A surface that mixes small hydrophobic side chains, exposed backbone and acidic groups poses an awkward problem: a binder must cover the greasy parts without leaving polar groups buried and unpaired. The target here, a VOC domain-containing protein from Alphaproteobacteria, presents such a surface across a helix and neighbouring strands. The binder is a nanobody. All structures and outcomes are model predictions, and experiments might disagree.

Target: MHLRLELFVDDVPRSLAFYVDVLGFAVAAEGEGDYVQLHRGAAVLSLNRREGLPDDHPVQAAPGIPLGKGIEIVLQVDDIVRLHESVRASGWPLAAPLMRRPWDCADFRLVDPDGYYLRLTD

Starting nanobody: QVQLVESGGGLVQAGGSLRLSCAASGRTSDIVAYGWFRQAPGKERESVAAILSFGDYTHYADSVKGRFTISRDNSKNTVYLQMNSLKPEDTAVYYCAAGEVYTRNFAEVVDYWGQGTQVTVSS

Predicted starting complex, target first:
């Protein structure tokens, strides 16, 4: 069994600028309209337009209400210091700074353009 | 196999405009991104602009933002670079590129290159 997440977003090009340009995801050879699949190593994310969701879809909420509350997207990375430096160089704000935790790991936190919460950890 | 053929290069005075075209042929259905690169004499090849083969995402080098526009016409399998407000520093050989993957460092994942077209901007 493998995991893939599909993120419903207000503006696919804006999300691409974050996941490709800030986080270094790759766009695969397959995409239709605004639908895009991204990968980096074993991490697989898909982007799709929130506007395309029916009003009664289980993941849809009222306009202006952020989706994806109640989850935290954890991305385990090989070189967290290098990724942190790259994110800082991009100018994207951190939700939490890079910190060494008591259980001997390091992480930092981001919020994507639509409010999806990410934890980058080693 | 994908083949890329550039056209539209030439000599233009500073402040002028050119439109480059890149005709793609072959198995273009696997192409995810097209791009324009340039190489000036004595310099390394550099990215100018990129466009996904689907949707509305584009990317530009800082040196050309606001002056150059990449676009595509999928019905003609053609990618364009509209170059406005040209400067002598824009003088280079311009290359069309295509990739089956797109990353922020597109040069490392380009699968197909055109032969290049010379753009010369006189002062």
């Amino acid at each position: 069994m493998h995991l893939r997440l599909e993120l419903f977003v207000d503006d696919v090009p804006r999300s691409l600028a974050f996941y490709v340009d800030v986080l270094g995801f790759a766009v695969a050879a397959e995409g239709e309209g605004d639908y895009v699949q991204l990968h980096r190593g074993a991490a697989v994310l898909s982007l799709n337009r929130r506007e395309g969701l029916p009003d009664d879809h289980p993941v849809q909420a009222a306009p202006g209400i952020p989706l994806g509350k109640g989850i935290e997207i954890v991305l385990q990375v090989d070189d967290i210091v290098r990724l942190h430096e790259s994110v800082r160089a991009s100018g994207w704000p951190l939700a939490a700074p890079l910190m060494r935790r008591p259980w001997d790991c390091a992480d930092f936190r981001l919020v994507d353009p639509d409010g999806y919460y990410l934890r980058l950890t080693d | 196999q994908v083949q890329l053929v550039e056209s539209g290069g030439g000599l233009v005075q500073a402040g002028g405009s050119l439109r480059l075209s890149c005709a793609a042929s072959g198995r273009t259905s696997d192409i995810v991104a097209y791009g324009w690169f340039r190489q000036a004499p004595g310099k390394e090849r550099e990215s100018v602009a990129a466009i996904l083969s689907f949707g509305d995402y584009t990317h530009y080098a800082d040196s050309v933002k606001g002056r150059f526009t990449i676009s595509r016409d999928n019905s003609k399998n053609t990618v364009y670079l509209q170059m406005n407000s040209l400067k002598p520093e824009d003088t280079a050989v311009y290359y069309c590129a295509a990739g089956e993957v797109y990353t922020r460092n597109f040069a490392e994942v380009v699968d197909y290159w055109g032969q290049g077209t010379q753009v010369t901007v006189s002062s």

Numbering is sequential along each chain, without antibody conventions. Each variant mutates the incumbent, the best nanobody so far. Initially, binder CDR1 and CDR2 cover the target strand around Val27 and the helix around Leu16, while CDR3 lies over the helix end.

## Variant 1

Y57W with R104Y is predicted to be severely damaging. In the incumbent, binder Tyr57 rests on target Pro13, Leu16 and Ala17 and hydrogen-bonds to Asp21. Binder Arg104 hydrogen-bonds to target Ser86 and the backbone of Asp21 and Val22. The variant has no reliable pose, so neither mutation can be singled out.

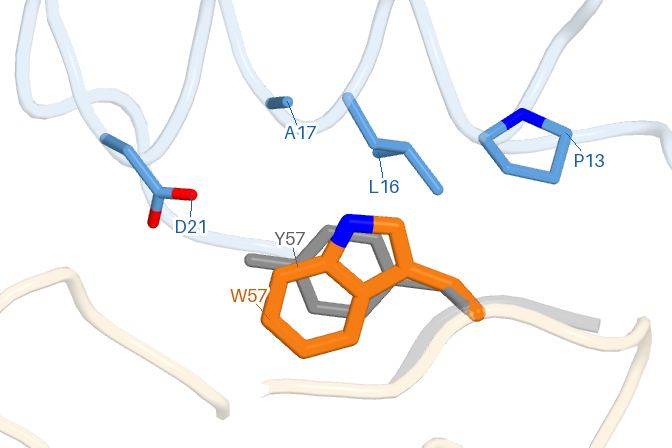
Y57W overlaid on the earlier pose near target Pro13, Leu16, Ala17 and Asp21, with the old side chain gray, the new orange and target residues blue. Each close-up shows one of several predicted models, with close polar atoms joined by dashes; the discussion ignores those that don't recur across predictions.

## Variant 2

Heavy damage is predicted for V32L plus Y57R. Binder Val32, in CDR1, sits against target Val27, Ala28 and Ala29. Leucine may crowd that strand while arginine removes a ring from the helix, but the pose is too uncertain to tell.

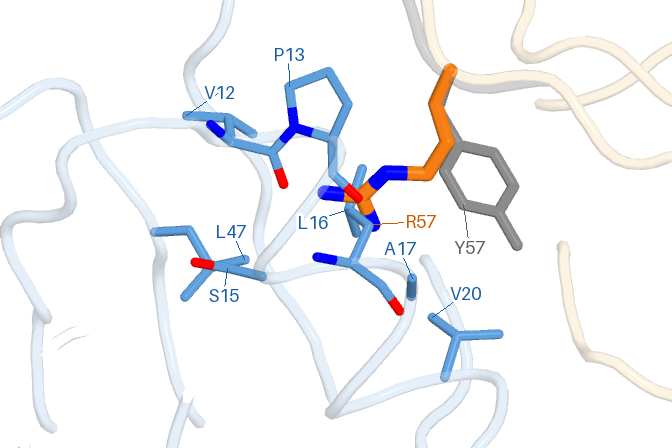
Y57R overlaid on the earlier pose near target Pro13, Leu16 and Ala17.

## Variant 3

G55R and Y57R together are predicted to be plainly damaging. Binder Gly55 only grazed the target, whereas Arg55 forms a salt bridge with target Asp34. Binder Arg57 pairs with target Asp21 but no longer packs against Pro13 and Leu16, which binder Phe54 now contacts. The salt bridges apparently cannot repay the altered packing.

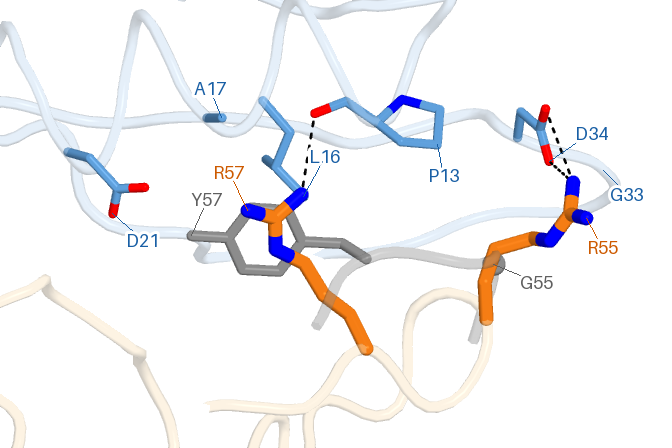
G55R and Y57R with target Pro13, Leu16, Asp21 and Asp34.

## Variant 4

Combining V32K with Y102S is predicted to be very damaging. Binder Tyr102, in CDR3, covers target Val20 and makes a backbone-to-backbone hydrogen bond with Val27. No dependable pose emerges, perhaps because both mutations put polar groups against hydrophobic surface.

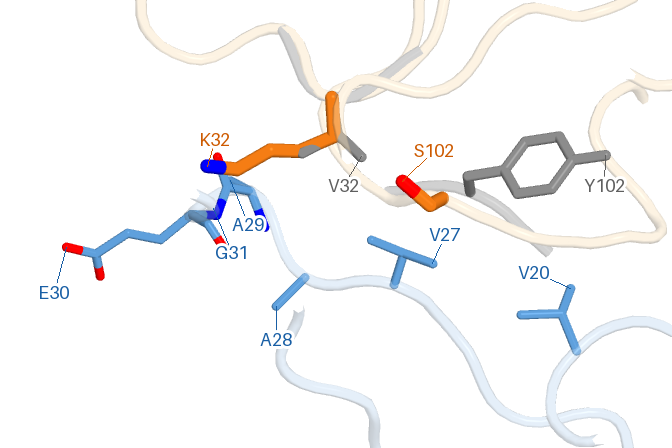
V32K and Y102S overlaid on the earlier pose near target Val20 and Val27 to Gly31.

## Variant 5

T103Y with R104K is predicted to be clearly damaging. Binder Thr103 lay against target Ala26, where tyrosine may be too bulky. Lysine keeps arginine's charge but offers fewer hydrogen-bond donors. Both explanations are tentative, since the pose is unresolved.

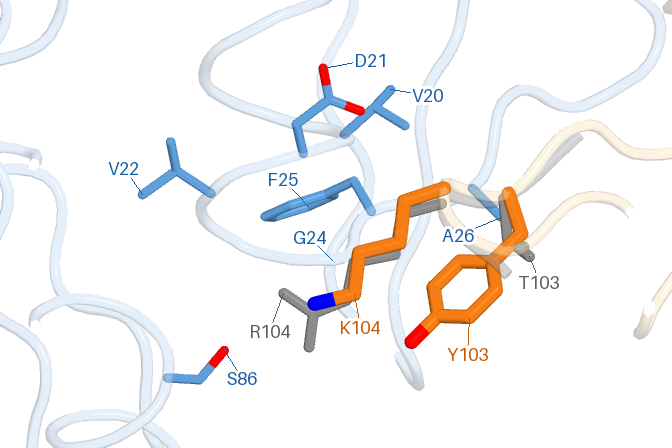
T103Y and R104K with target Asp21, Val22, Ala26 and Ser86.

## Variant 6

The pair E100D and R104F is predicted to be severely damaging, and yields no credible pose. Binder Glu100 merely brushed target Val27 and Ala28. Suspicion therefore leans toward binder Phe104, whose ring cannot donate hydrogen bonds to the carbonyls at the target's helix end.

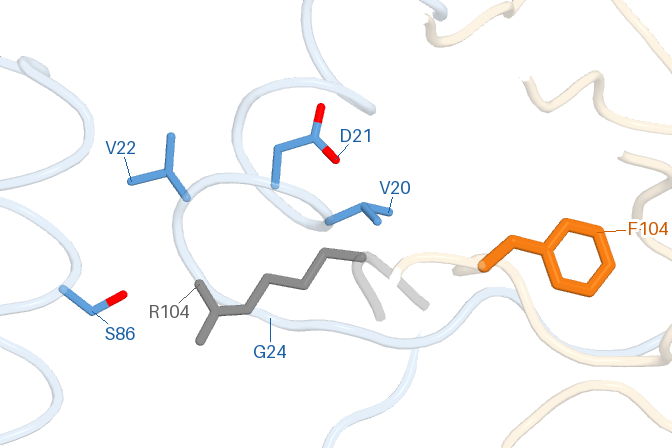
R104F overlaid on the earlier pose near target Asp21, Val22 and Ser86.

## Variant 7

For L52Y with Y102R, the prediction is strongly damaging. Binder Leu52, in CDR2, only skimmed target Leu16. The variant adds bulk there and replaces the ring on target Val20 with a charge. Its placement is too uncertain to show which matters.

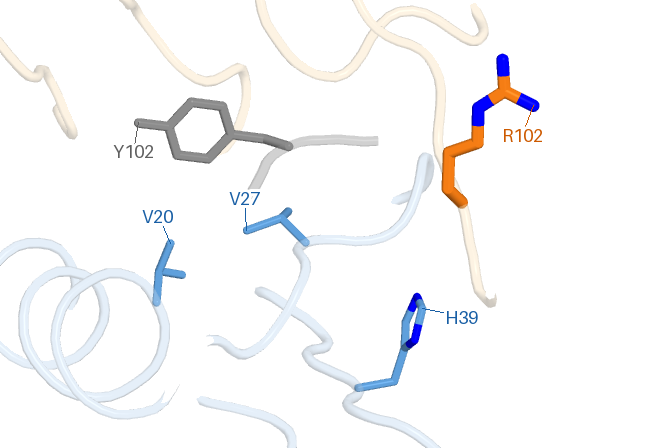
Y102R overlaid on the earlier pose near target Val20, Val27 and His39.

## Variant 8

F54Y with E100K is predicted to be highly advantageous. Binder Phe54 packed against target Val27, Gly31 and Val36. Tyr54 covers target Gly31, Glu32 and Val36 and adds a hydrogen bond to the Ala28 backbone, while binder Leu52 settles onto target Val27. Binder Lys100 hardly reaches target Ala29, although reversing the charge may suit this acidic surface. Either mutation could contribute, and both enter the new incumbent.

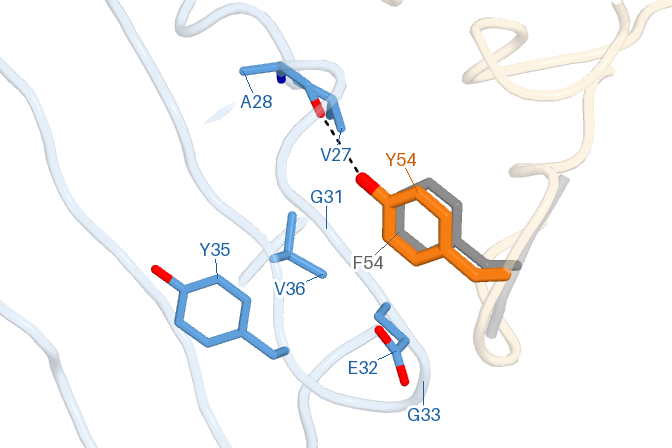
F54Y with target Val27, Ala28, Gly31, Glu32 and Val36.

## Variant 9

Y54W alongside R104E is predicted to be severely damaging. Tryptophan lacks the hydroxyl that reached the backbone of target Ala28, and glutamate would face target Asp21 and nearby carbonyls with a negative charge. Repulsion is plausible, though there is no trustworthy pose to check.

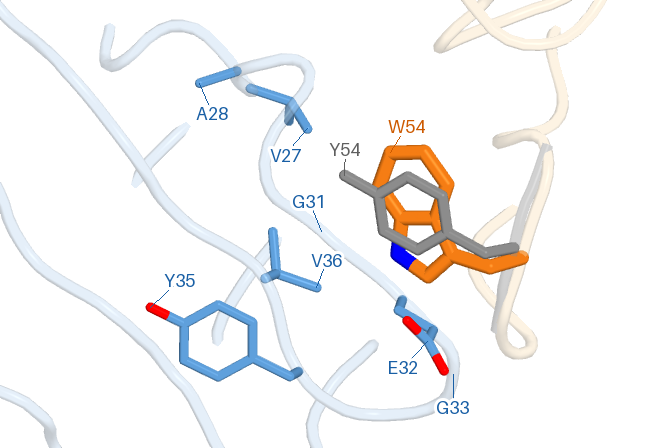
Y54W overlaid on the earlier pose near target Ala28, Gly31, Glu32 and Val36.

## Variant 10

Major damage is predicted from Y54T with V101M. Binder Thr54 keeps none of tyrosine's contacts, presumably being too short. Binder Met101 packs against target Ala26, which valine only grazed, but that seems poor compensation. Binder Arg104 also loses its packing on target Val20.

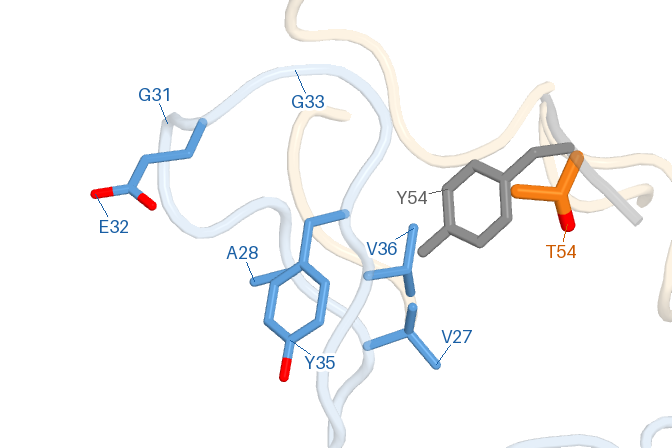
Y54T with target Ala28, Gly31, Glu32 and Val36.

## Variant 11

G55T plus E108D is predicted to be clearly advantageous. Binder Gly55 made a backbone hydrogen bond with target Gly33. Thr55 instead packs against target Pro13, Leu16 and Val36 and hydrogen-bonds to Glu30 through both backbone and side chain. The backbones of binder Ser53 and Tyr54 also engage target Glu30, while the bond to Ala28 disappears.

Threonine's methyl and hydroxyl appear well matched to this mixed surface. Binder position 108 has no lasting contact before or after, so G55T is the likelier cause, though it is not tested alone. The incumbent takes both mutations.

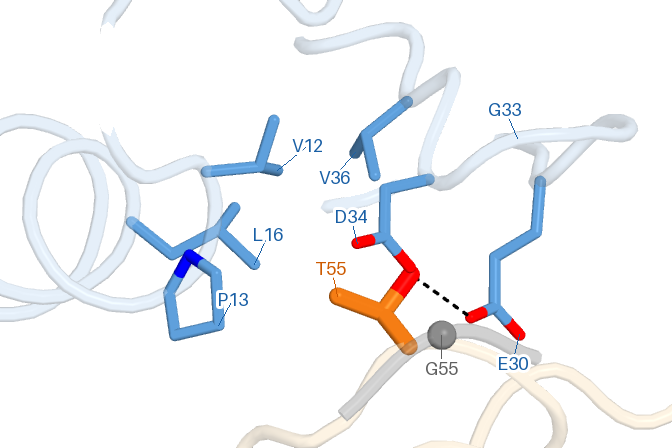
G55T with target Pro13, Leu16, Glu30 and Val36.

## Variant 12

L52F with R104K is predicted to be very damaging. Binder Phe52 packs against target Leu16 and Val27 more than leucine did, but binder Thr55 loses target Pro13. Binder Lys104 reaches target Ser86 yet gives up the backbone bonds to Asp21 and Val22, suggesting that charge alone cannot replace arginine.

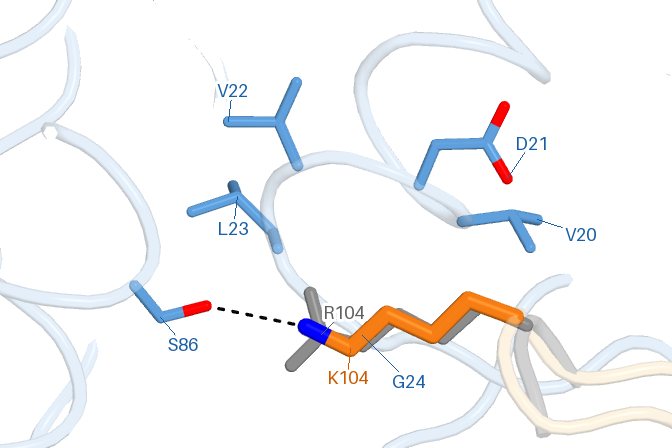
R104K with target Asp21, Val22, Gly24 and Ser86.

## Variant 13

Y57R paired with K100A is predicted to be strongly damaging. Binder Arg57 forms salt bridges with target Glu30 and Asp34, abandoning Pro13, Ala17 and Asp21. Binder Thr55 loses target Pro13 and Val36, and position 100 stays marginal. Again, salt bridges seem a poor exchange for helix packing.

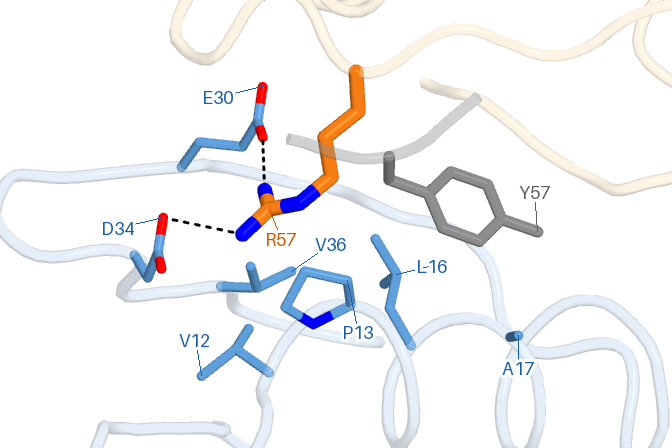
Y57R with target Pro13, Leu16, Glu30 and Asp34.

## Variant 14

Plain damage is predicted when Y54K accompanies Y57H. Binder Lys54 preserves tyrosine's contacts with target Glu30. Binder His57 packs against target Val12, Pro13 and Leu16 but misses Ala17 and Asp21, and binder Thr55 loses target Pro13 and Val36. The smaller ring may be unable to span the helix.

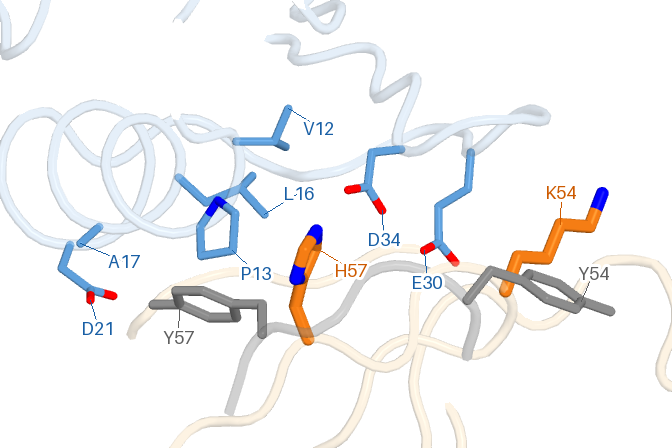
Y54K and Y57H with target Pro13, Leu16, Asp21 and Glu30.

## Variant 15

T55A with D56G is predicted to be clearly damaging. Binder Ala55 retains the backbone bond to target Glu30 but loses the side-chain bond and the packing on Pro13, Leu16 and Val36. Binder position 56 remains peripheral. This supports a role for threonine's side chain, although glycine could also loosen the loop.

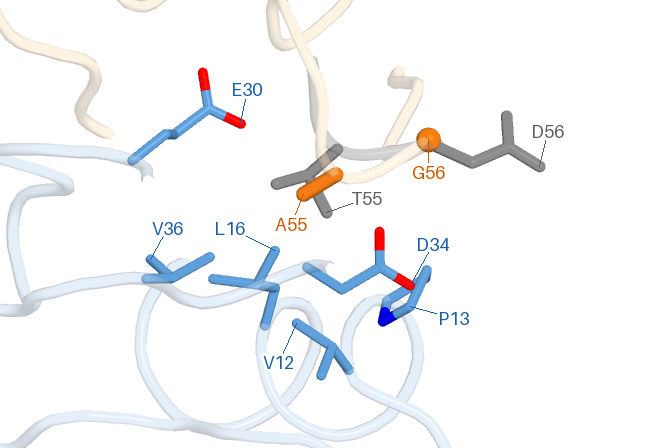
T55A and D56G with target Pro13, Leu16, Glu30 and Val36.

## Variant 16

Y57F and T103V are together predicted to be severely damaging. Each removes a hydroxyl while preserving packing: binder Phe57 on the target helix, binder Val103 on target Ala26. The hydrogen bond to target Asp21 vanishes, as do those from the backbones of binder Ser53 and Tyr54 to target Glu30. Tyrosine's hydroxyl may help position the whole of CDR2.

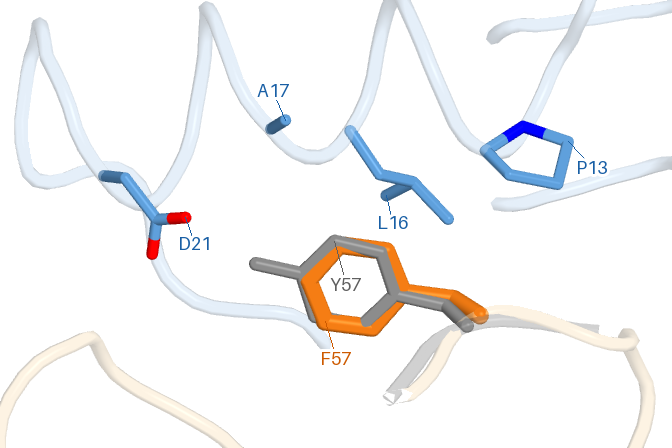
Y57F with target Pro13, Leu16, Ala17 and Asp21.

## Variant 17

The prediction for V101G with Y102H is heavily damaging, with no settled pose. Binder Val101 scarcely touched the target, but glycine could loosen CDR3. Histidine may also cover target Val20 and Val27 less well than tyrosine.

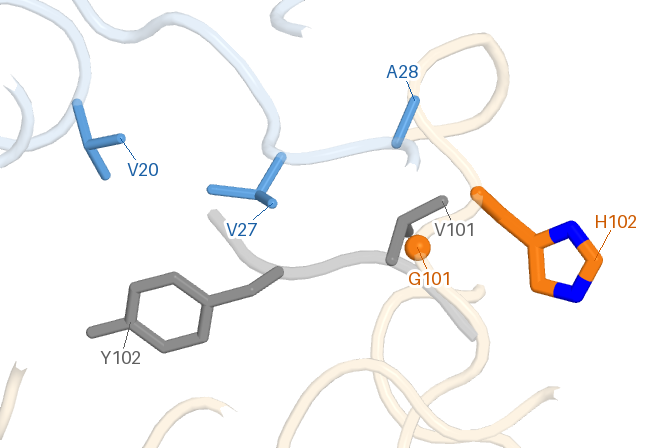
V101G and Y102H overlaid on the earlier pose near target Val20, Val27 and Ala28.

## Variant 18

V101W with R104I is predicted to be very damaging. The pose shifts, neither new residue holds a stable contact, and binder Tyr57 loses target Pro13 and Ala17. Isoleucine cannot make arginine's bonds to the target's helix end, which may contribute to the movement.

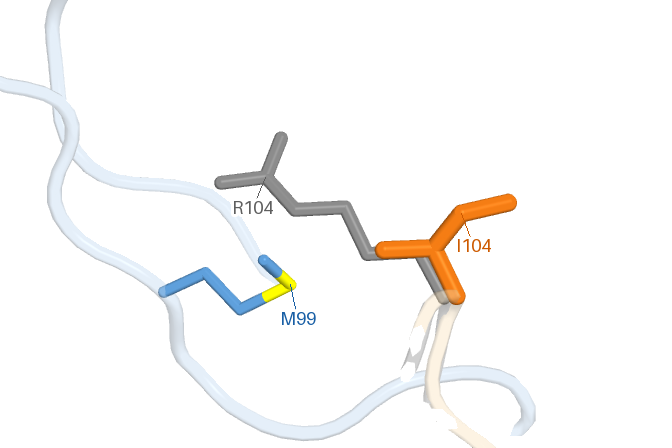
R104I near target Met99, with the old binder overlaid on the new pose.

## What the predictions favor

The best design is variant 11, carrying F54Y, G55T, E100K and E108D. It is predicted to be far better than the start, with a confidently modelled interface.

Final nanobody: QVQLVESGGGLVQAGGSLRLSCAASGRTSDIVAYGWFRQAPGKERESVAAILSYTDYTHYADSVKGRFTISRDNSKNTVYLQMNSLKPEDTAVYYCAAGKVYTRNFADVVDYWGQGTQVTVSS

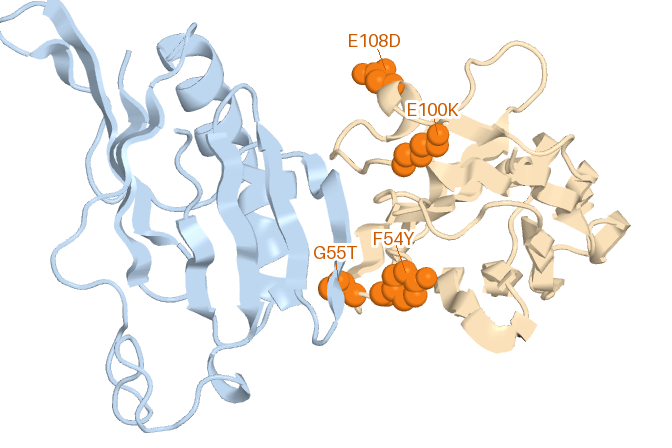
The final complex, with the target pale blue, the binder pale orange and side chains that differ from the start as orange spheres.

Because mutations always come in pairs, individual preferences are inferences. In CDR2, the predictions favor Tyr57, with its ring on the target helix and its hydroxyl on target Asp21, and a compact Thr55 between target Pro13, Leu16 and Val36. Tyrosine is preferred at binder position 54, and the backbone of binder residues 53 to 55 should stay free to bond with target Glu30.

In CDR3, they favor Tyr102 over target Val20 and Val27, a small Thr103 against target Ala26, and Arg104 donating hydrogen bonds to the backbone of target Asp21 and Val22. In CDR1, Val32 supplies modest hydrophobic contact with target Val27.

The changes to avoid are trading helix packing for salt bridges, stripping hydroxyls that hold hydrogen bonds, and replacing binder Arg104, even with lysine. This target appears to want side chains that pack and hydrogen-bond at once.